Biochemist: A lone tryptophan sits in a strand at this site, beside an alanine-rich helix end. The target is an RNA-binding protein from a Planctomycetota bacterium, and the binder is an antibody Fv, numbered sequentially along each chain.

Target: MAGSNEISRRDGLTLAQAVKAAGLAETGGQGKFIIREGQIRVNGVPETKPGAQLKVGDRIAMDGEPEWIVTE

Starting Fv: VH: QVQLVESGGGVVQPGRSLRLSCAASGFTFDNYQMHWVRQTPDRGLEWVAIIGVDEIAKFYADSVKGRFTISRDNYKNTLYLQMNSLRAEDTAVYFCARREYGELGSAIVGYWGQGTLVTVSS VL: DIQMTQSPSTLSASVGDRVTITCRASQSVYTQLAWYQQKPGKAPKLLIYKASNLDTGVPSRFSGSGSGTEFTLTISGLQPDDFVTYYCLQTKSQRTFGQGTKVEIK

Co-folded model of the target and the binder:
Amino acid sequence: MAGSNEISRRDGLTLAQAVKAAGLAETGGQGKFIIREGQIRVNGVPETKPGAQLKVGDRIAMDGEPEWIVTE
Amino acid sequence: QVQLVESGGGVVQPGRSLRLSCAASGFTFDNYQMHWVRQTPDRGLEWVAIIGVDEIAKFYADSVKGRFTISRDNYKNTLYLQMNSLRAEDTAVYFCARREYGELGSAIVGYWGQGTLVTVSS
Amino acid sequence: DIQMTQSPSTLSASVGDRVTITCRASQSVYTQLAWYQQKPGKAPKLLIYKASNLDTGVPSRFSGSGSGTEFTLTISGLQPDDFVTYYCLQTKSQRTFGQGTKVEIK
């Protein structure tokens, strides 16, 4: 069954916030850690800055996770 | 002990609505991505909806998008599935499940409720 | 999306037998493959994660192997409680269960 994973960008969204909100790590600290290690890709490219701003259409990927898509 | 208990299933006519609930206990509910998975004899196990730790990260299967809404109340430790415009093909046992982290892998579910039956028929 | 095909759909065996269930993926899922057991009227129970690692409390008669597109679940010395249904799950992309394998008593 096909579908898409979506993250709403209602008040702006950093990568750290998206990782936490989507539940990609057990804790916020672990979320920032995996970002800094380059385990999170944005549009296919590793992003190491937890504070990186996301825009509508950005795709967030992590090995072992479905791809998450930022929406309005 | 981790426990997930679904409720709200029943028999309804096509076009009607139901709201499923999943009461969680034995863990810090707010930290966990939560899932609805349904099962039929014909189609087996299918993912229906996923919600992150709050209300901003959600997934819906194409077959339910626009009709179903996943939500959670982190104060009440409860996961919800609002099912509108129900169709015969939505007939299934609906399970809630908790995503696991760490050694178990980032995307599997390890704890399931016992399920609640939804039957949609004339 | 990634399709999972289990074989066989049904398997007849006796207590004490060794059986093997196969899952094939339409594209590589690396080792991101889990096995679940489901008893009638119950929720699925995780047996194996990351292709070959037993979940806590799972008997050692269960084992998993494989990577890429082909994976196996082996049950060595079937017990009465093992005559139930087994599912594989890929978690590389858009989580897909196999259609299941029912293990029946001969």
């Amino acid at each position: 069954m096909a579908g898409s994973n979506e993250i709403s960008r209602r008040d702006g969204l950093t990568l750290a916030q998206a990782v936490k909100a989507a539940g990609l790590a057990e804790t916020g600290g672990q979320g920032k850690f995996i970002i800094r290690e380059g385990q999170i890709r944005v549009n296919g490219v590793p992003e190491t800055k937890p504070g990186a701003q996301l825009k509508v259409g950005d795709r967030i990927a992590m090995d072992g996770e479905p791809e998450w898509i930022v929406t309005e | 002990q981790v426990q997930l208990v679904e409720s709200g299933g029943g028999v309804v006519q096509p076009g009607r609505s139901l709201r499923l609930s999943c009461a969680a206990s034995g863990f810090t509910f707010d930290n966990y991505q939560m899932h609805w998975v349904r099962q039929t004899p014909d189609r087996g196990l299918e993912w229906v909806a996923i919600i992150g730790v709050d209300e901003i990260a959600k997934f819906y299967a194409d077959s339910v998008k626009g009709r179903f809404t996943i939500s959670r109340d982190n104060y009440k430790n409860t996961l919800y599935l609002q099912m509108n415009s129900l169709r015969a093909e939505d007939t299934a046992v609906y399970f809630c499940a908790r995503r696991e982290y760490g050694e178990l892998g980032s995307a599997i579910v390890g704890y399931w409720g016992q399920g609640t039956l939804v039957t949609v028929s004339s | 999306d990634i399709q999972m095909t289990q074989s066989p759909s049904t398997l007849s065996a006796s207590v004490g037998d060794r059986v093997t269930i196969t899952c094939r993926a339409s594209q590589s899922v690396y080792t991101q493959l889990a096995w679940y057991q489901q008893k009638p009227g119950k929720a699925p129970k995780l047996l194996i994660y990351k292709a070959s690692n037993l979940d806590t409390g799972v008997p050692s008669r269960f084992s998993g192997s494989g990577s890429g597109t082909e994976f196996t679940l082996t049950i060595s010395g079937l017990q009465p409680d093992d005559f139930v249904t087994y599912y594989c799950l890929q978690t590389k992309s858009q989580r897909t269960f196999g259609q299941g394998t029912k293990v029946e008593i001969k």

Structural biologist: Every structure and outcome here is a prediction, unchecked by experiment.

Biochemist: The first candidate is heavy-chain G52I/I56F/F59Y, in CDR-H2. Gly52 grazes target Ala21 and Ala22. Ile56 packs against target Ile7 and Ala21 and pairs backbones with Ser8. Phe59 covers target Gly3, Ser4 and Asn5. What happens to complex formation?

Structural biologist: It is predicted to be strongly disfavoured, with no reliable pose. Each change adds bulk, so crowding is plausible.

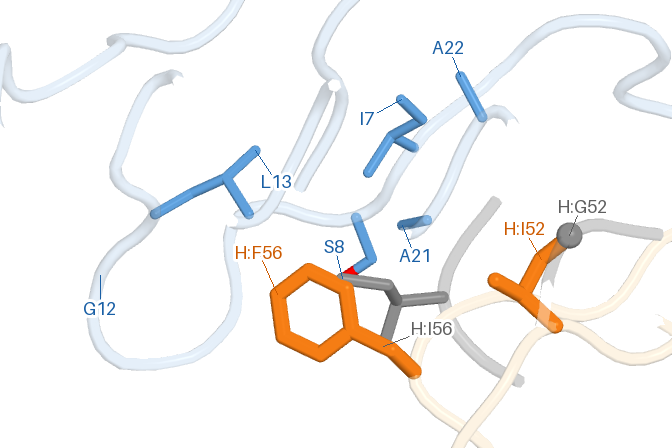
Heavy-chain I56F/G52I near target Ile7, Ala21 and Ala22, with old side chains gray, new ones orange and target residues blue. These views use one predicted model apiece and draw its polar contacts as dashes; the text counts only contacts that most of the models share.

Biochemist: Take heavy-chain I56V/Y101R/S106D. In CDR-H3, Tyr101 lies along target Gly23 to Glu26, hydrogen-bonding to the Gly23 backbone, while Ser106 skims target Asp63 to Glu65. Stronger or weaker?

Structural biologist: Much weaker, by prediction, and the Fv cannot be placed confidently. Losing the ring may hurt, as may bringing aspartate near an acidic loop.

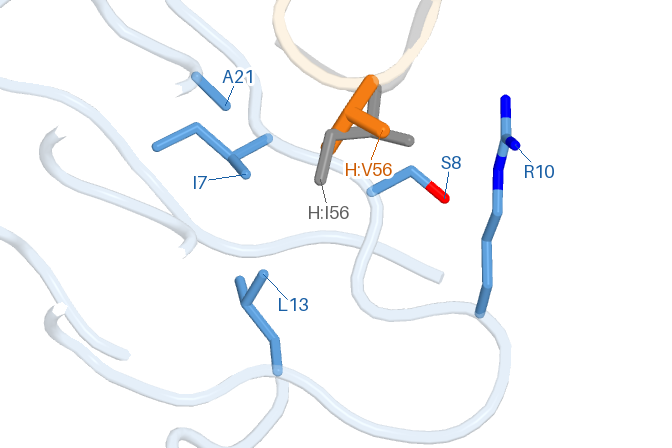
Heavy-chain I56V near target Ile7, Ser8 and Ala21.

Biochemist: What's the outcome of heavy-chain N31Y with light-chain Q32R/T91Y? Asn31 brushes target Glu26, Gln32 packs on target Gly64 and bonds to its backbone, and Thr91 grazes target Gly64 and Glu65.

Structural biologist: A reduction in predicted binding. Both tyrosines remain marginal, and Arg32 gives up the glutamine's contacts without gaining a salt bridge, which may explain it.

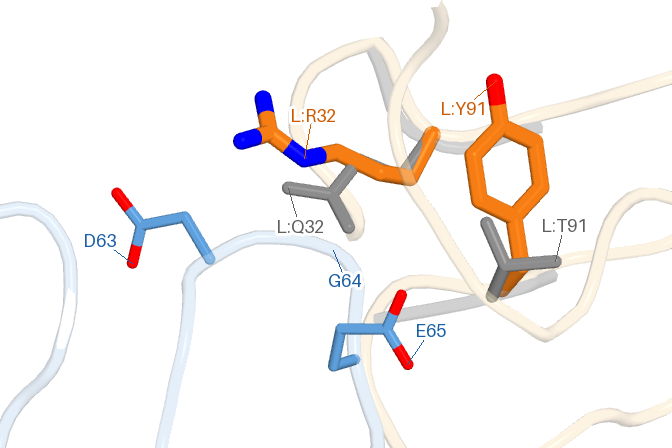
Light-chain Q32R/T91Y near target Asp63, Gly64 and Glu65.

Biochemist: How does heavy-chain Y32Q/V53T affect complex formation? Tyr32 hardly reaches target Glu26, and Val53 meets target Ala21 through packing and a backbone hydrogen bond.

Structural biologist: It is predicted to be favoured, making this the best design so far. Thr53 keeps the backbone bond and adds a hydrogen bond to the target's Lys20 backbone, while heavy-chain Ala57 gains packing on target Ala21. Gln32 makes no stable contact. Threonine offers valine's shape with a hydroxyl, which probably suits exposed carbonyls at a helix end, though the changes come as a pair.

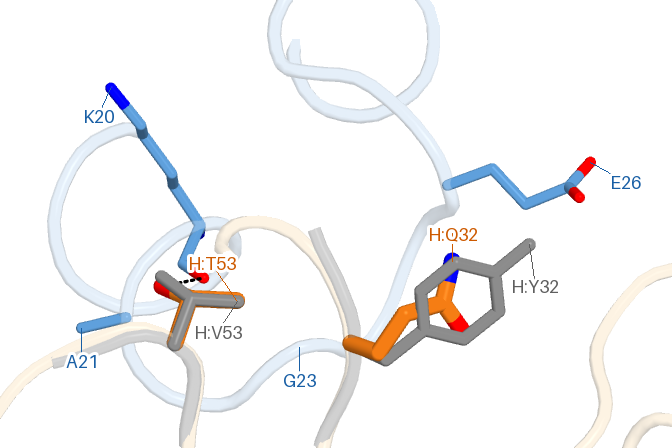
Heavy-chain V53T/Y32Q near target Lys20, Ala21 and Glu26.

Biochemist: On that design, is heavy-chain G52L with light-chain R95Q stronger or weaker? Gly52 sits just off target Ala21 and Ala22, and Arg95 rests against target Pro66.

Structural biologist: Far weaker in the prediction, with no dependable pose. Like isoleucine, leucine may not fit at heavy-chain 52, but removing a positive charge near the acidic loop could also matter.

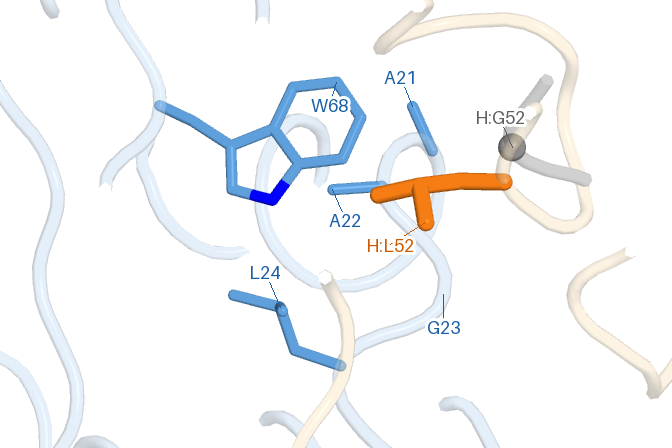
Heavy-chain G52L, overlaid on the earlier pose, near target Ala21, Ala22 and Trp68.

Biochemist: What's the outcome of heavy-chain I56V/F59Y with light-chain Q94T? Ile56 and Phe59 sit as before, and Gln94 hydrogen-bonds to target Asn5.

Structural biologist: A predicted reduction. Val56 keeps the backbone pairing but loses the packing, Tyr59 packs like phenylalanine, and Thr94 loses its bond. Heavy-chain Asp62 also releases target Ala2. The shorter side chains seem unable to reach their partners.

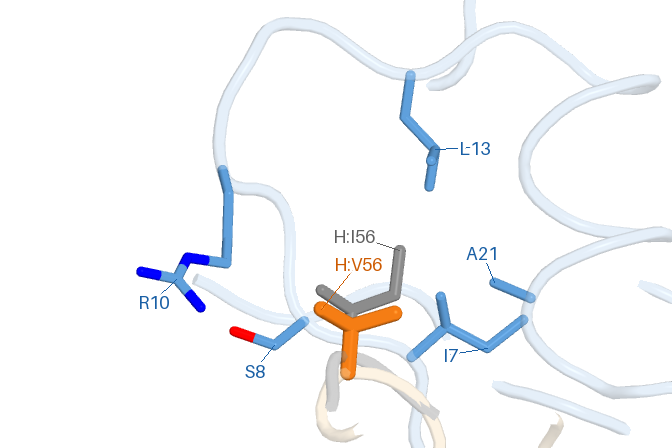
Heavy-chain I56V near target Ile7, Ser8 and Ala21.

Biochemist: And complex formation with heavy-chain T53L/F59Y and light-chain Q94W? Thr53 bonds to the backbone of target Lys20 and Ala21, while Phe59 and Gln94 hold the target's N-terminal loop.

Structural biologist: It is predicted to be heavily disfavoured. Leu53 trades the target Lys20 bond for packing, and Trp94 and Tyr59 both reach target Pro66. Despite new contacts, heavy-chain Ile56 leaves target Ile7, suggesting that the bulk displaces CDR-H2.

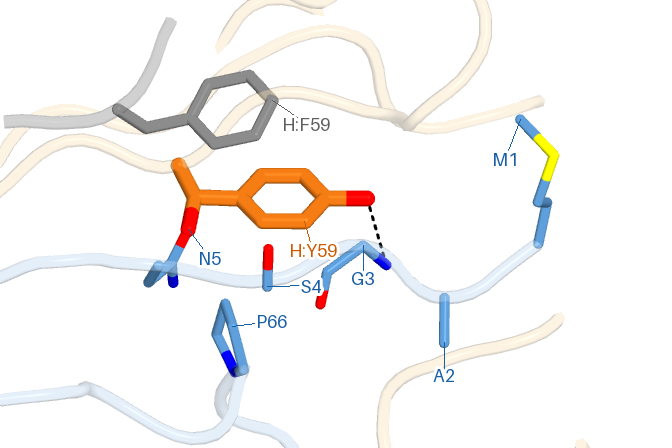
Heavy-chain F59Y near target Gly3, Asn5 and Pro66.

Biochemist: Would heavy-chain A57D/Y101F be stronger or weaker? Ala57 nestles against target Ala21, Ala22 and Trp68, and Tyr101 bonds to the target's Gly23 backbone.

Structural biologist: Much weaker, as modelled, without a trustworthy pose. Aspartate would bury a charge in a nonpolar niche, and phenylalanine lacks the hydroxyl for hydrogen bonding. Either could be responsible.

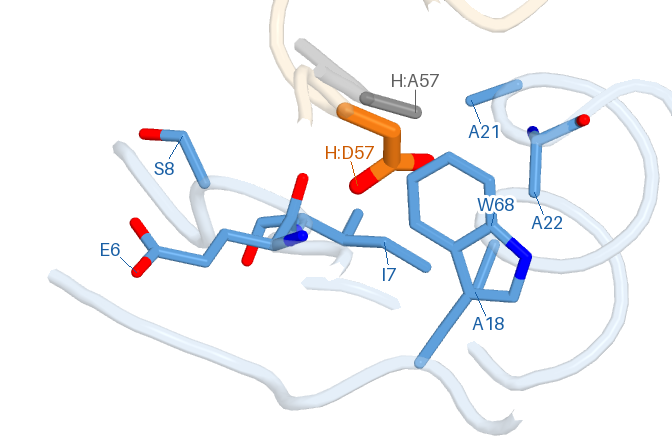
Heavy-chain A57D, overlaid on the earlier pose, near target Ala21, Ala22 and Trp68.

Biochemist: What's the outcome of heavy-chain D54E/L104R with light-chain K92S? Asp54 grazes target Ala21, and the others have no lasting contact.

Structural biologist: A predicted improvement, and the best design so far. Glu54 packs on target Ala21, perhaps through its extra methylene, and heavy-chain Ile56 gains packing on target Ser8. Ser92 only brushes target Glu65 and Arg104 makes no firm contact, so the credit is uncertain.

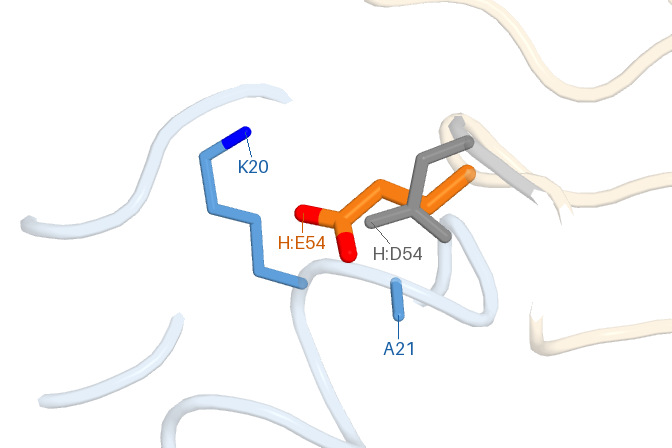
Heavy-chain D54E near target Lys20 and Ala21.

Biochemist: From there, how does heavy-chain N31Y/A57M affect complex formation? Asn31 still skims target Glu26, and Ala57 occupies the niche by target Trp68.

Structural biologist: It is predicted to be sharply disfavoured. Tyr31 stays peripheral. Met57 reaches target Ile7, but heavy-chain Ile56 and Lys58 lose their backbone bonds to target Ser8 and Glu6. Methionine probably wedges the paired strands apart.

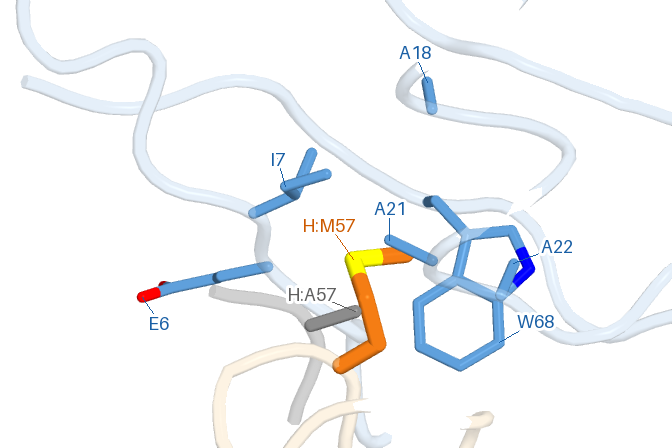
Heavy-chain A57M near target Ile7, Ala21, Ala22 and Trp68.

Biochemist: Is heavy-chain I56L/F59A/S106Y stronger or weaker? Ile56 now packs on target Ile7, Ser8, Arg10 and Ala21, Phe59 covers target Gly3 to Asn5, and Ser106 hydrogen-bonds to target Glu65.

Structural biologist: Far weaker, the prediction says. Leu56 loses packing on target Ser8 and Arg10, Ala59 retains only target Asn5, and Tyr106 has no stable partner. Bonds to target Met1 and Ala2 go too, so the loop may need the ring's support.

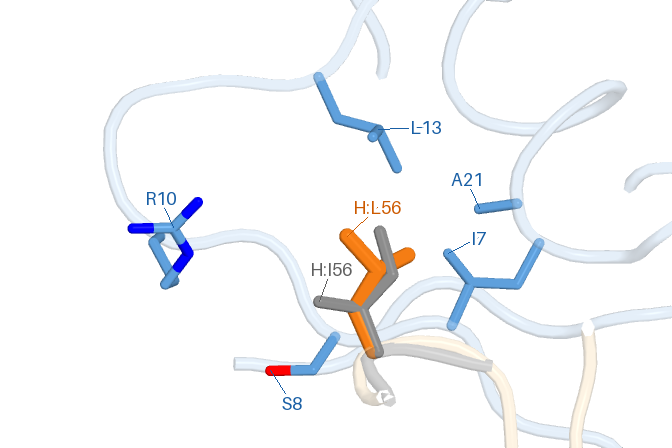
Heavy-chain I56L near target Ile7, Ser8, Arg10 and Ala21.

Biochemist: What's the outcome of heavy-chain E54P/I56E/Y101L? Glu54 and Ile56 both lean on target Ala21, and Tyr101 on target Gly23, Ala25 and Glu26.

Structural biologist: A large predicted reduction, with no convincing pose. Proline restricts the backbone, glutamate puts charge against nonpolar surface, and leucine lacks the ring and hydroxyl. Any might contribute.

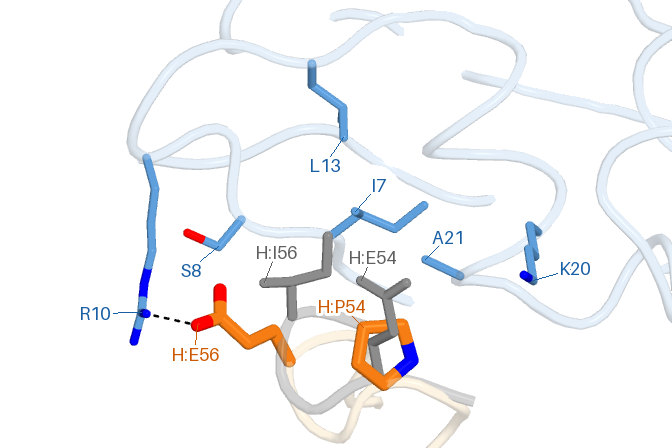
Heavy-chain I56E/E54P near target Ile7, Arg10 and Ala21.

Biochemist: How does complex formation fare with heavy-chain E103F/A107G and light-chain Q32N? Glu103 has no steady partner, Ala107 skims target Gly64 to Pro66, and Gln32 packs on target Gly64.

Structural biologist: It is predicted to be favoured, giving the best design so far. Phe103 makes no lasting contact, Gly107 stays marginal and Asn32 keeps the packing. Elsewhere, heavy-chain Asn31 engages target Glu26, and heavy-chain Gln33 packs on target Gly23. Less bulk or less negative charge may let the Fv settle, but the changed residues' contacts don't explain the gain.

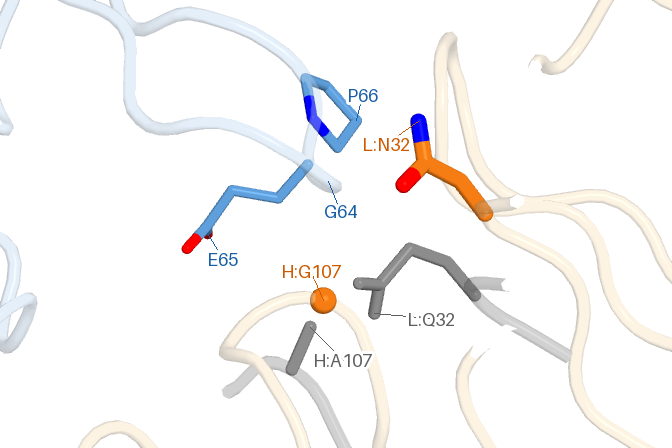
Heavy-chain A107G and light-chain Q32N near target Gly64, Glu65 and Pro66.

Biochemist: Against that, is heavy-chain T53M/I56E/R99Q stronger or weaker? Thr53 and Ile56 hold their earlier partners. Arg99 bonds to the backbone of target Gly23 and Leu24, packs on Leu24 and forms a salt bridge with target Glu65.

Structural biologist: Much weaker by prediction, and no pose is credible. The likely costs are the hydroxyl, the nonpolar packing and the salt bridge, in unknown proportion.

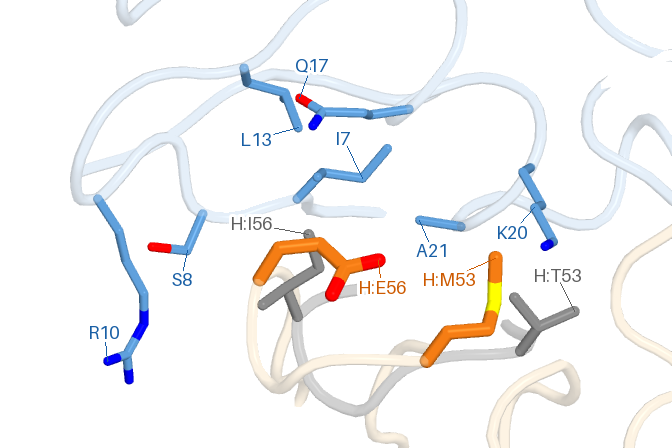
Heavy-chain I56E/T53M near target Ile7, Lys20 and Ala21.

Biochemist: What's the outcome of heavy-chain F59S/R99M/S106F? Phe59 covers the target's N-terminal loop, while Arg99 and Ser106 share target Glu65.

Structural biologist: A steep reduction in predicted binding. Ser59 bonds to target Ser4 and Asn5, and Phe106 packs on target Leu24, Met62 and Glu65, but Met99 merely grazes target Gly23. The new contacts apparently cannot replace the arginine's network and the ring at 59.

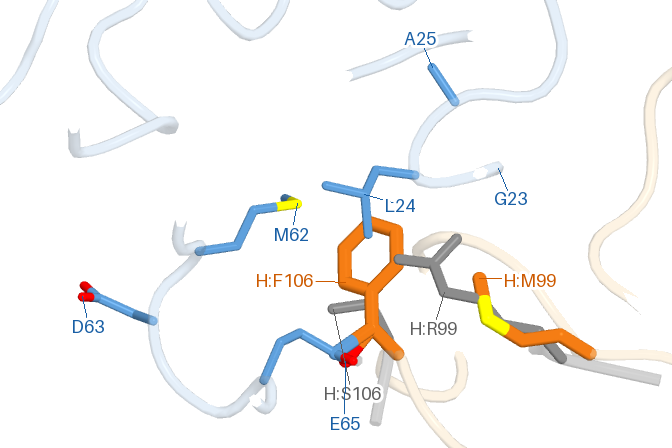
Heavy-chain S106F/R99M near target Gly23, Leu24, Met62 and Glu65.

Biochemist: And complex formation with heavy-chain I56L/F59P/G107A? Ile56 and Phe59 line the target's N-terminal stretch, and Gly107 skims target Gly64 and Glu65.

Structural biologist: It is predicted to be strongly disfavoured, with placement uncertain. Alanine at 107 is compatible with earlier poses, so I suspect the other changes, especially proline beside the paired backbone.

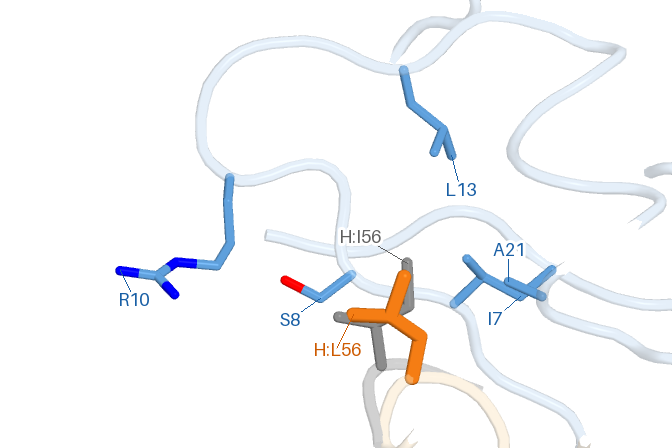
Heavy-chain I56L near target Ile7, Ser8 and Ala21.

Biochemist: Which design is best overall?

Structural biologist: The one carrying heavy-chain Y32Q/V53T/D54E/E103F/L104R/A107G and light-chain Q32N/K92S. It is predicted to bind far better than the start, with a confident interface.

Final Fv: VH: QVQLVESGGGVVQPGRSLRLSCAASGFTFDNQQMHWVRQTPDRGLEWVAIIGTEEIAKFYADSVKGRFTISRDNYKNTLYLQMNSLRAEDTAVYFCARREYGFRGSGIVGYWGQGTLVTVSS VL: DIQMTQSPSTLSASVGDRVTITCRASQSVYTNLAWYQQKPGKAPKLLIYKASNLDTGVPSRFSGSGSGTEFTLTISGLQPDDFVTYYCLQTSSQRTFGQGTKVEIK

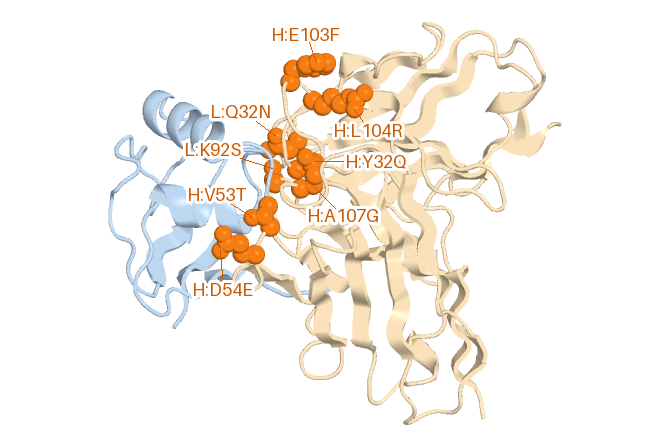
The final complex, with the target pale blue, the binder pale orange and changed side chains as orange spheres.

Biochemist: So what does this target want?

Structural biologist: The predictions favour CDR-H2 pairing its backbone with target Glu6 and Ser8. On the heavy chain, that goes with glycine at 52, threonine at 53 and glutamate at 54 by the helix end, isoleucine at 56 against target Ile7, small nonpolar alanine at 57 by target Trp68, and phenylalanine at 59 over the N-terminal loop. Heavy-chain Arg99 and Tyr101 bond to the backbone around target Gly23. Target Glu65 takes charge from heavy-chain Arg99 and light-chain Arg95, and a hydroxyl from heavy-chain Ser106.

Because the changes come in groups, individual preferences are inferences. Still, the predictions argue against bulk at heavy-chain 52, 53, 57 or 106, acids at 56 or 57, and trading backbone hydrogen bonds for extra packing.